# Design review: a minibinder for a Thioflexithrix psekupsensis Rieske protein

The target is a Rieske domain-containing protein from Thioflexithrix psekupsensis.

Target sequence: MTQLDTDWLPLAELYQIPEQGCLFILVNDDLLLVGREGENVHCFEAKCPHLGYSLELGQVNGDSITCPFHKYRFSLKDGHCRNAICDNLTRYEVKIENQHAFVKFNR

Starting binder sequence: SEYKRKEYIRIARRLRRKLKRFIKTTPLSARDERLARAMIEVAEHIESRLLTTPNFKDIEKDIEIDVDDLEELVEEFIKRVRRDLANQ

This is the structural model for those sequences.
Amino acid sequence: MTQLDTDWLPLAELYQIPEQGCLFILVNDDLLLVGREGENVHCFEAKCPHLGYSLELGQVNGDSITCPFHKYRFSLKDGHCRNAICDNLTRYEVKIENQHAFVKFNR
Amino acid sequence: SEYKRKEYIRIARRLRRKLKRFIKTTPLSARDERLARAMIEVAEHIESRLLTTPNFKDIEKDIEIDVDDLEELVEEFIKRVRRDLANQ
């Protein structure tokens, strides 16, 4: 069924994750966007849920990211769309061990 | 109109080819190559919608917006990469 304990993949050392804006990290074939508030790390799929376009093409403004197509804007803290009715960003579970962040992938 | 559908297909194909040639001829960072390929995927998605939607009027405004956005994004991307290379 699932191997939840074996699906933690290394993401980044805590100091590499910005408190303003985000870090884009490719894990396997999935591009993720990562930010933090102190030791609280937030990780989302870097994919606009509207048409599936990469958010790496988007513009980061403080704690939000805007997809360049149709200008949907998402919170980097909770992944919610702020300026339209659309799906939220896909959120991944993160843990911190020894100043290193890990992301959980479920099978 | 059918003329506009064909014009947008031509534009999407031109942008895709321009980006593919740019990748081949320009030393790109891993990030910039990802950005170029992401824009290629947008161009391919636009073309796919144009080829598979029977009534162009149903998508005309969305296509116009997306093509305009993509053209601007491609132009700005190429200018930035060339500027970065000139400053090395």

All structures and binding changes here are computed predictions, not laboratory measurements.

## Asp66→Glu and Leu70→Arg

In the binder's third helix, Asp66 hydrogen-bonds to target His70, and Leu70 rests against target Phe69. Mutating both sends computed binding down sharply, so the starting design remains the incumbent. The candidate has no reliable placement on the target. Putting a charge into a hydrophobic contact is a plausible cause, though the mutations are not separated.

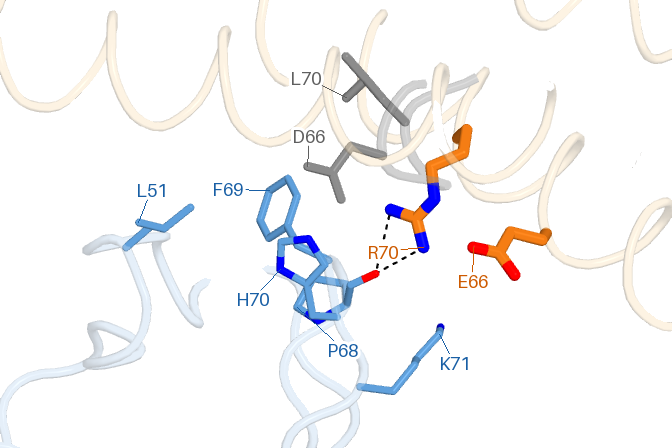
Leu70→Arg and Asp66→Glu near target Phe69 and His70, with old side chains gray, new ones orange and target residues blue. Here and below, any dashes link polar atoms that lie close in one sampled model; the description keeps to bonds found in a majority of the models.

## Leu70→Trp

Here binder Leu70, the partner of target Phe69, changes alone. The candidate ranks worse and is dropped. Tryptophan still touches Phe69 but finds no new partner, which suggests that leucine's size and shape suit this spot better.

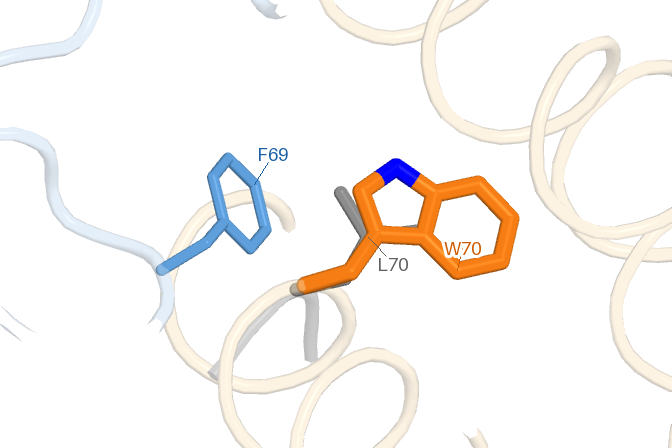
Leu70→Trp beside target Phe69.

## Val42→Leu and His45→Tyr

On the binder's second helix, Val42 contacts target Tyr53 and Phe69, while His45 touches target Leu51 and Tyr53 and hydrogen-bonds to the latter. The pair ranks far worse than the incumbent, with no dependable bound structure. Both replacements are larger and may crowd Tyr53.

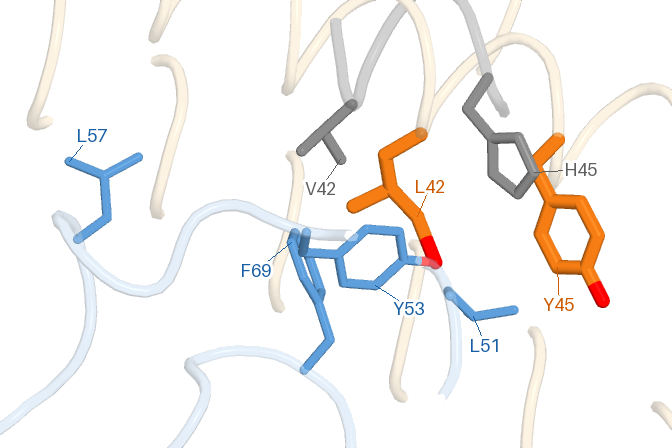
His45→Tyr and Val42→Leu with target Leu51, Tyr53, Leu57 and Phe69.

## Arg34→Leu and Asp66→Pro

Binder Arg34, in the second helix, lies against target Leu31 and forms a salt bridge with target Glu56; binder Asp66 bonds to target His70. Computed binding goes down steeply, and the docking becomes uncertain. Leucine cannot make the salt bridge, and proline tends to distort helices, so either could be responsible.

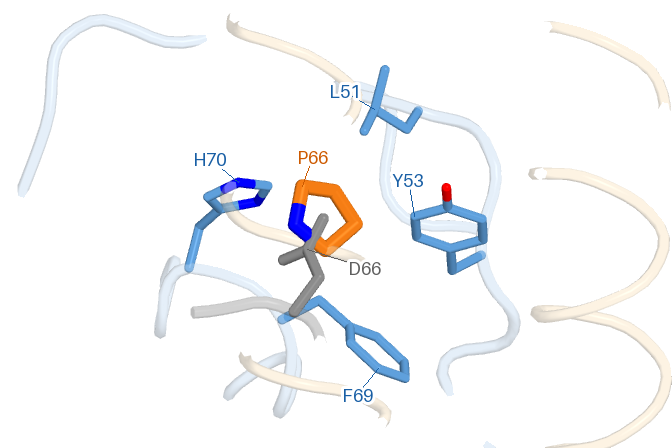
Asp66→Pro near target Leu51, Tyr53, Phe69 and His70.

## Arg31→Asn

Binder Arg31, a turn before Arg34, makes its own salt bridge with target Glu56. With asparagine there, the design ranks worse and is set aside. Asn31 only grazes Glu56, and binder Leu35 loses contact with target Leu57. A short, neutral side chain apparently cannot hold this end of the helix as arginine does.

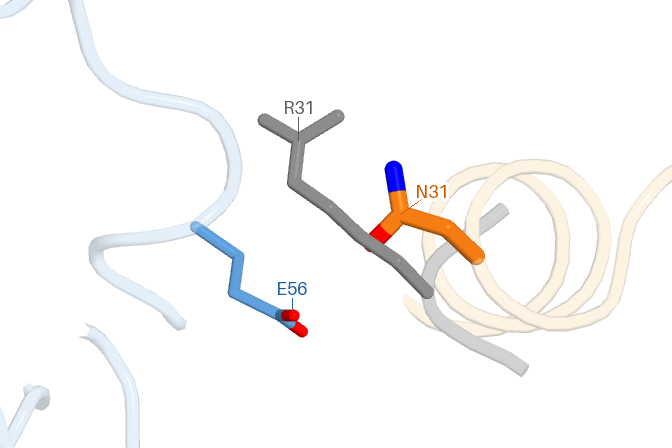
Arg31→Asn beside target Glu56.

## Leu35→Glu and Val42→Trp

Binder Leu35 sits against target Glu56 and Leu57, and binder Val42 against target Tyr53 and Phe69. This candidate ranks far worse, and its position on the target is unresolved. Glutamate could repel Glu56, while tryptophan may be too large for valine's place beside the two rings.

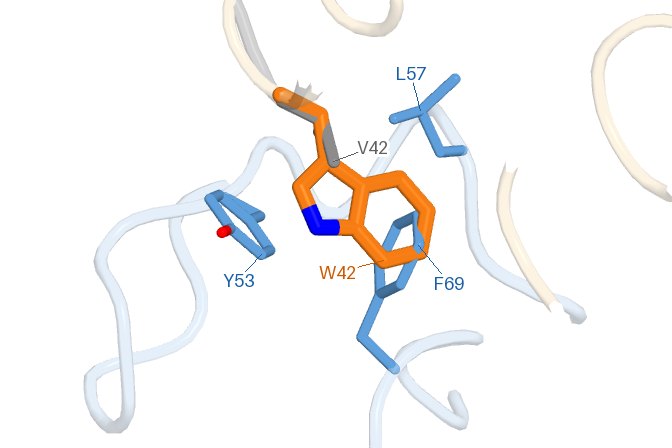
Val42→Trp laid onto the earlier design's pose, with target Tyr53, Leu57 and Phe69.

## Ala38→Ile and Asp66→Tyr

Binder Ala38, in the second helix, touches target Leu57, and binder Asp66 bonds to target His70. Enlarging both brings computed binding far down.

Yet contacts multiply. Ile38 meets target Ser54, Glu56 and Leu57. Tyr66 hydrogen-bonds to target His50 and touches Leu51, Tyr53, Phe69 and His70, while binder Asp69 gains a bond to the backbone of target His70. Binder Leu35 loses target Leu57, perhaps because added bulk shifts the helices, but the contacts do not explain so large a fall.

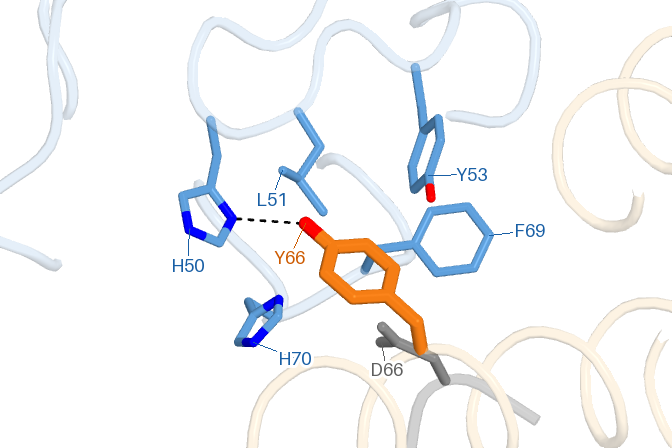
Asp66→Tyr among target His50, Leu51, Tyr53, Phe69 and His70.

## Arg34→Lys and Asp69→Leu

Binder Arg34 engages target Leu31 and Glu56. Binder Asp69, in the third helix, touches target Phe69 and forms a salt bridge with target Lys71. The candidate ranks far below the incumbent and yields no trustworthy complex. Lysine keeps the charge but lacks arginine's broad hydrogen-bonding tip, and leucine removes a polar partner for the target loop; either change may matter.

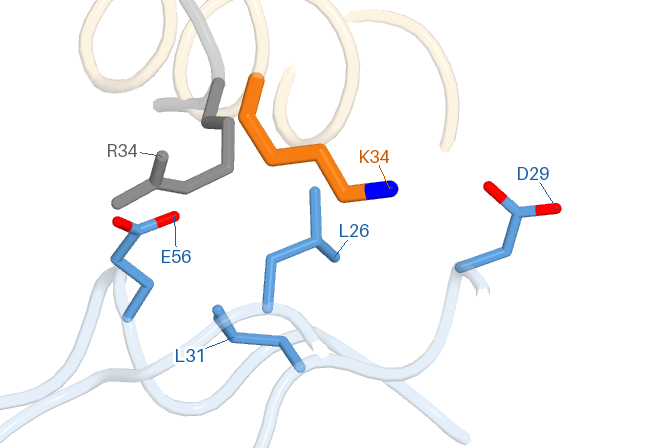
Arg34→Lys near target Leu26, Asp29, Leu31 and Glu56.

## Leu35→Ala and Asp66→Ala

These mutations trim binder Leu35, which contacts target Glu56 and Leu57, and binder Asp66, which bonds to target His70. Computed binding goes down heavily, leaving no well-defined binding mode. Giving up packing on one helix and a hydrogen bond on the other probably removes too much support.

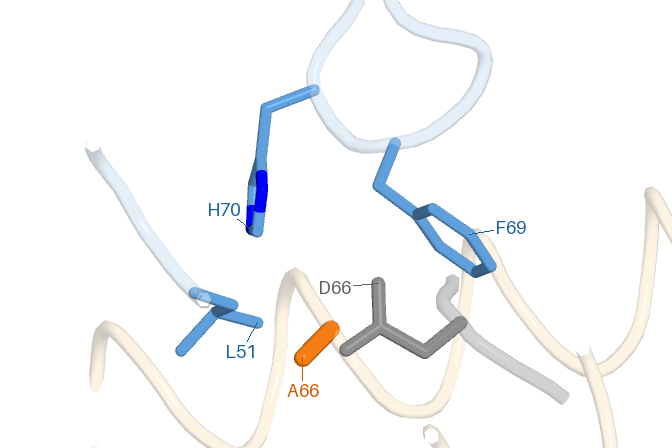
Asp66→Ala near target Leu51, Phe69 and His70.

## Ala38→Lys and Asp69→Asn

In the incumbent, Ala38 touches target Leu57, and Asp69 meets target Phe69 and Lys71. The mutated design ranks worse and is not kept.

Lys38 contacts target Ser54 and Leu57. Asn69 stays against target Phe69 and trades the salt bridge for hydrogen bonds to the backbone of Pro68 and Phe69. Binder Arg49 gains a bond to target Tyr53, but binder Leu35 loses target Leu57. That loss also accompanies Ile38, hinting that a larger residue at 38 displaces its neighbour.

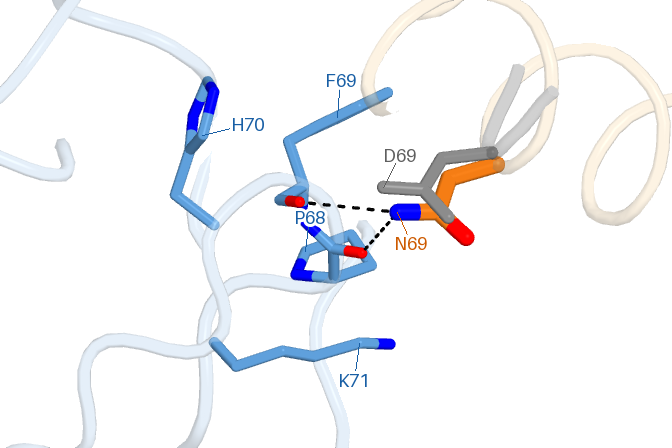
Asp69→Asn with target Pro68, Phe69, His70 and Lys71.

## Arg34→Tyr and Leu73→Met

Binder Arg34 pairs with target Glu56 and touches Leu31, while binder Leu73, in the third helix, leans on target Pro68 and Phe69. The result ranks far worse, and the binder cannot be placed with confidence. Tyrosine forfeits the salt bridge, and flexible methionine may fit the loop less snugly.

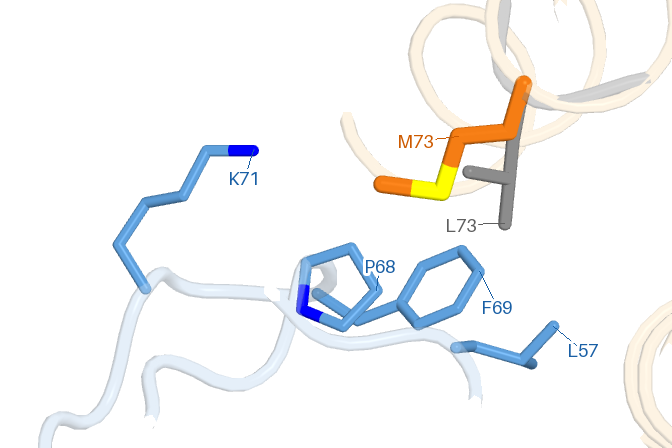
Leu73→Met laid onto the earlier design's pose, with target Leu57, Pro68, Phe69 and Lys71.

## His45→Ser

Binder His45 contacts target Leu51 and Tyr53, with a hydrogen bond to the tyrosine. Computed binding goes up with serine, and this candidate becomes the incumbent.

Ser45 gives up Leu51 but still touches and bonds to Tyr53. Binder Arg49, a turn along the helix, now bonds to Tyr53 too. The smaller side chain probably makes room for it, which would also fit the poor showing of the pair containing Tyr45.

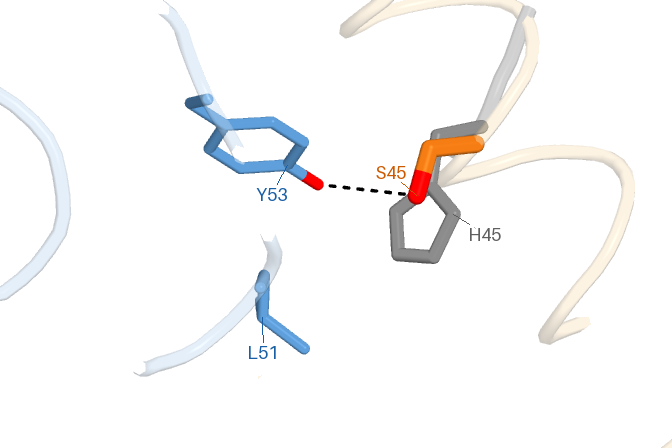
His45→Ser beside target Leu51 and Tyr53.

## Asp66→Glu and Phe77→Tyr

Binder Asp66 bonds to target His70, while Phe77, further along the third helix, has no persistent target contact. The candidate ranks better and takes over as incumbent, carrying both mutations along with Ser45.

Glu66 hydrogen-bonds to target Tyr53 and His70 and lies against both, as well as Phe69. Tyr77 still makes no lasting contact. Glutamate's extra reach is a plausible explanation, although an indirect effect of Tyr77 cannot be excluded. Glu66's presence here also points toward Arg70 as the liability in the first candidate.

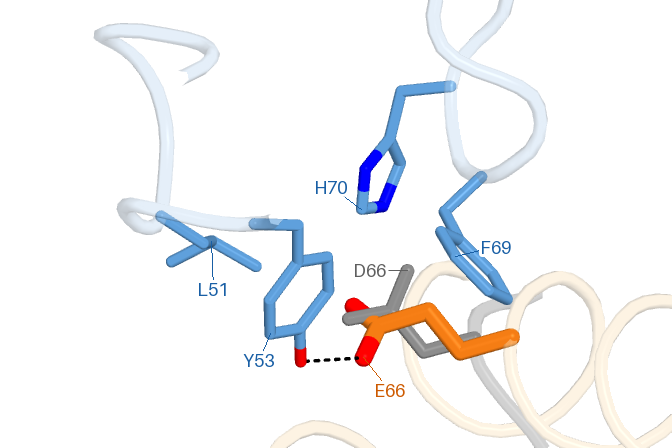
Asp66→Glu with target Leu51, Tyr53, Phe69 and His70.

## Arg34→Glu and Asp62→Ala

Binder Arg34 holds target Glu56 and Leu31; binder Asp62, in the third helix, only brushes target His70. Computed binding goes down sharply, and no credible docked arrangement emerges. Reversing the charge facing Glu56 seems the likelier cause, since Asp62 offers so little contact.

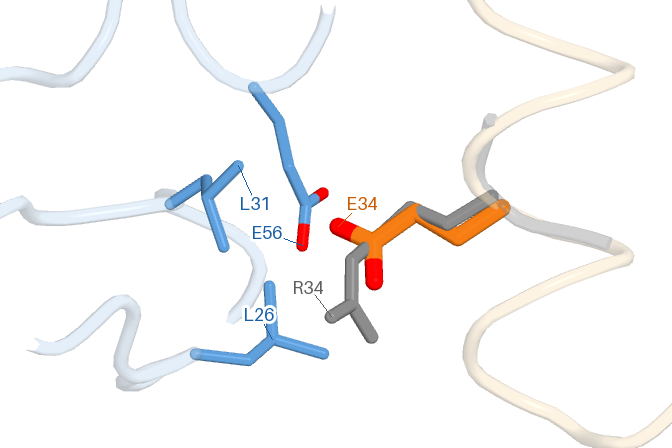
Arg34→Glu laid onto the earlier design's pose, with target Leu26, Leu31 and Glu56.

## Arg49→Tyr and Leu73→Gln

Binder Arg49 hydrogen-bonds to target Tyr53, and binder Leu73 covers target Pro68 and Phe69. Replacing both ranks far worse and leaves the complex ill-defined. Tyrosine may not reproduce arginine's bond, and polar glutamine is a poor chemical match for two nonpolar rings.

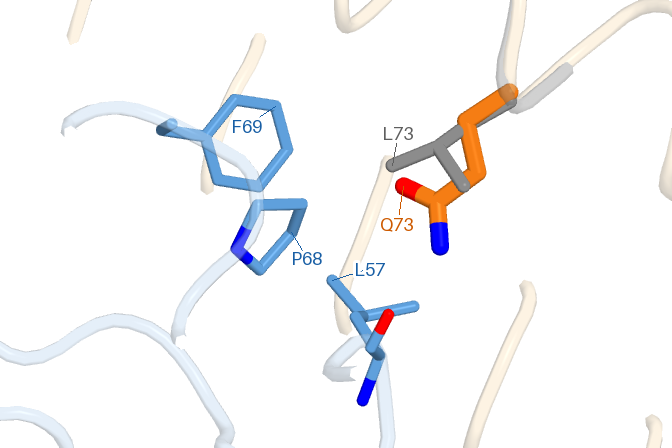
Leu73→Gln laid onto the earlier design's pose, with target Leu57, Pro68 and Phe69.

## Arg31→Lys and Arg34→Val

Both binder arginines form salt bridges with target Glu56, and Arg34 also touches target Leu31. Without them, computed binding goes far down. Lys31 holds no stable contact, Val34 scarcely reaches Glu56, and binder Asp69 loses its salt bridge to target Lys71. The arginines seem to anchor the interface, and one lysine does not stand in for them.

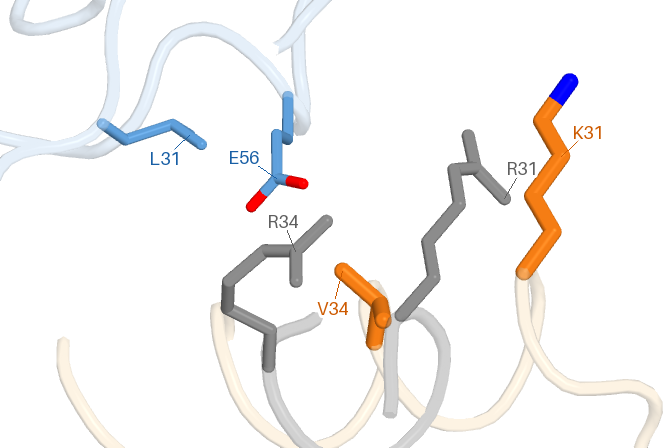
Arg34→Val and Arg31→Lys with target Leu31 and Glu56.

## Leu35→Glu and Asp62→Ser

In the incumbent, Leu35 lies against target Glu56, and Asp62 skims target His70. This candidate ranks far worse. Ser62 gains a hydrogen bond to His70, but Glu35, still touching Glu56, brings two negative charges together. Repulsion probably outweighs the new bond, consistent with the earlier pair containing Glu35.

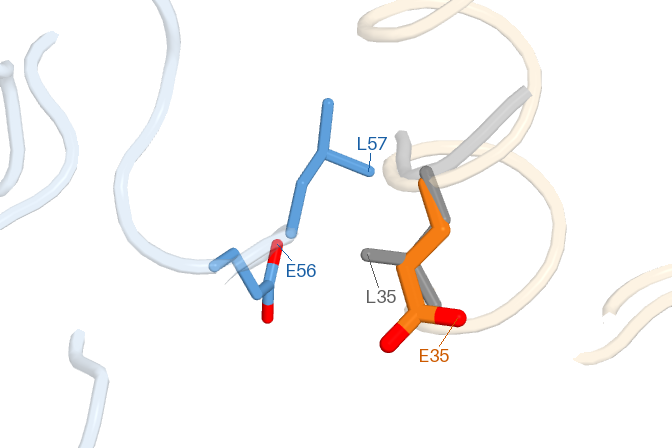
Leu35→Glu beside target Glu56 and Leu57.

## Ile46→Leu and Asp69→Arg

Binder Ile46, in the second helix, has only marginal contact with target Tyr53. Binder Asp69 touches target Phe69 and pairs with Lys71. Computed binding goes up, and both mutations pass into the new incumbent.

Leu46 has no regular target contact. Arg69 stays against target Phe69 and hydrogen-bonds to the backbone of Pro68, but it sits near the like-charged Lys71, and binder Glu66 loses its bond to target His70. The contacts do not readily explain the gain, and neither mutation can be credited alone. The Lys71 salt bridge, at least, appears dispensable.

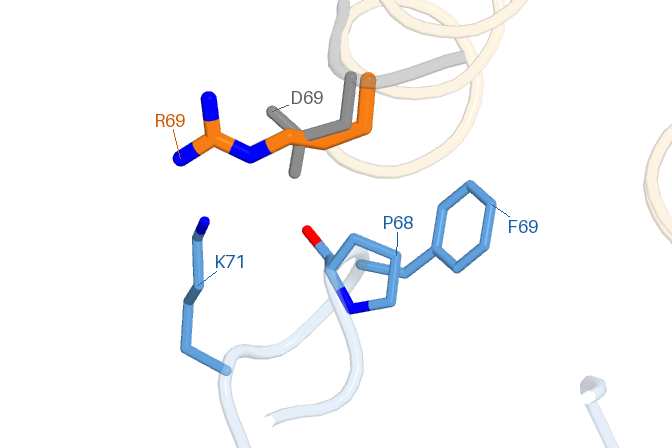
Asp69→Arg with target Pro68, Phe69 and Lys71.

## Asp62→Thr and Glu66→Leu

Binder Asp62 lightly touches target His70, while binder Glu66 bonds to target Tyr53 and contacts Tyr53, Phe69 and His70. The candidate ranks far worse, so the incumbent stands.

Thr62 makes no sustained contact. Leu66 touches target Leu51, Tyr53, Phe69 and His70, but its side chain cannot hydrogen-bond. Elsewhere, binder Arg31 loses its salt bridge to target Glu56, Arg34 leaves target Leu31, and Arg49 loses its bond to target Tyr53. The carboxylate at 66 may help position the whole binder, though Thr62 could share responsibility.

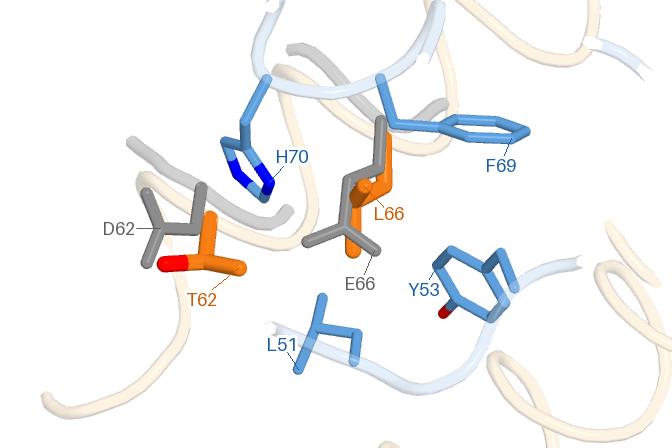
Glu66→Leu and Asp62→Thr with target Leu51, Tyr53, Phe69 and His70.

## The final design

The best design overall carries His45→Ser, Ile46→Leu, Asp66→Glu, Asp69→Arg and Phe77→Tyr. It ranks far better than the start, and its interface is predicted with confidence.

Final binder sequence: SEYKRKEYIRIARRLRRKLKRFIKTTPLSARDERLARAMIEVAESLESRLLTTPNFKDIEKDIEIEVDRLEELVEEYIKRVRRDLANQ

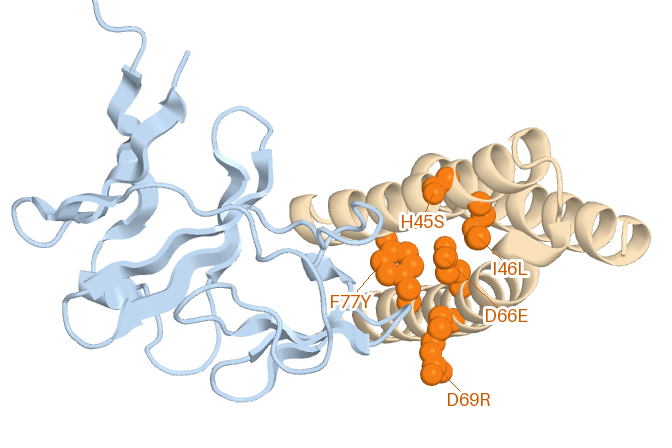
The whole final complex, with the target pale blue, the binder pale orange and side chains that differ from the start as orange spheres.

## What this target wants from a binder

Facing target Glu56, the predictions favor arginines at binder positions 31 and 34, the latter also touching target Leu31. Every candidate that replaces either ranks worse, although only position 31 is changed alone.

Across target Tyr53, Glu56, Leu57, Pro68 and Phe69, they favor small or medium nonpolar side chains: binder Leu35, Ala38, Met39, Val42, Leu70 and Leu73. Met39 is never varied, and most evidence for the others comes from paired mutations.

Around target Tyr53, the favored partners are hydrogen-bonding ones: a small Ser45, a long Arg49 that also touches target Leu51, and Glu66, which reaches target Phe69 and His70 too. Arg69 is accommodated beside target Phe69 and the Pro68 backbone. Leu46 and Tyr77 are carried along without a demonstrated role.

The predictions argue against acidic residues near target Glu56, extra bulk at binder positions 38, 42, 45 and 70, polar replacements for Leu70 or Leu73, and losing the carboxylate at 66. Additional contacts alone are no assurance of better computed binding.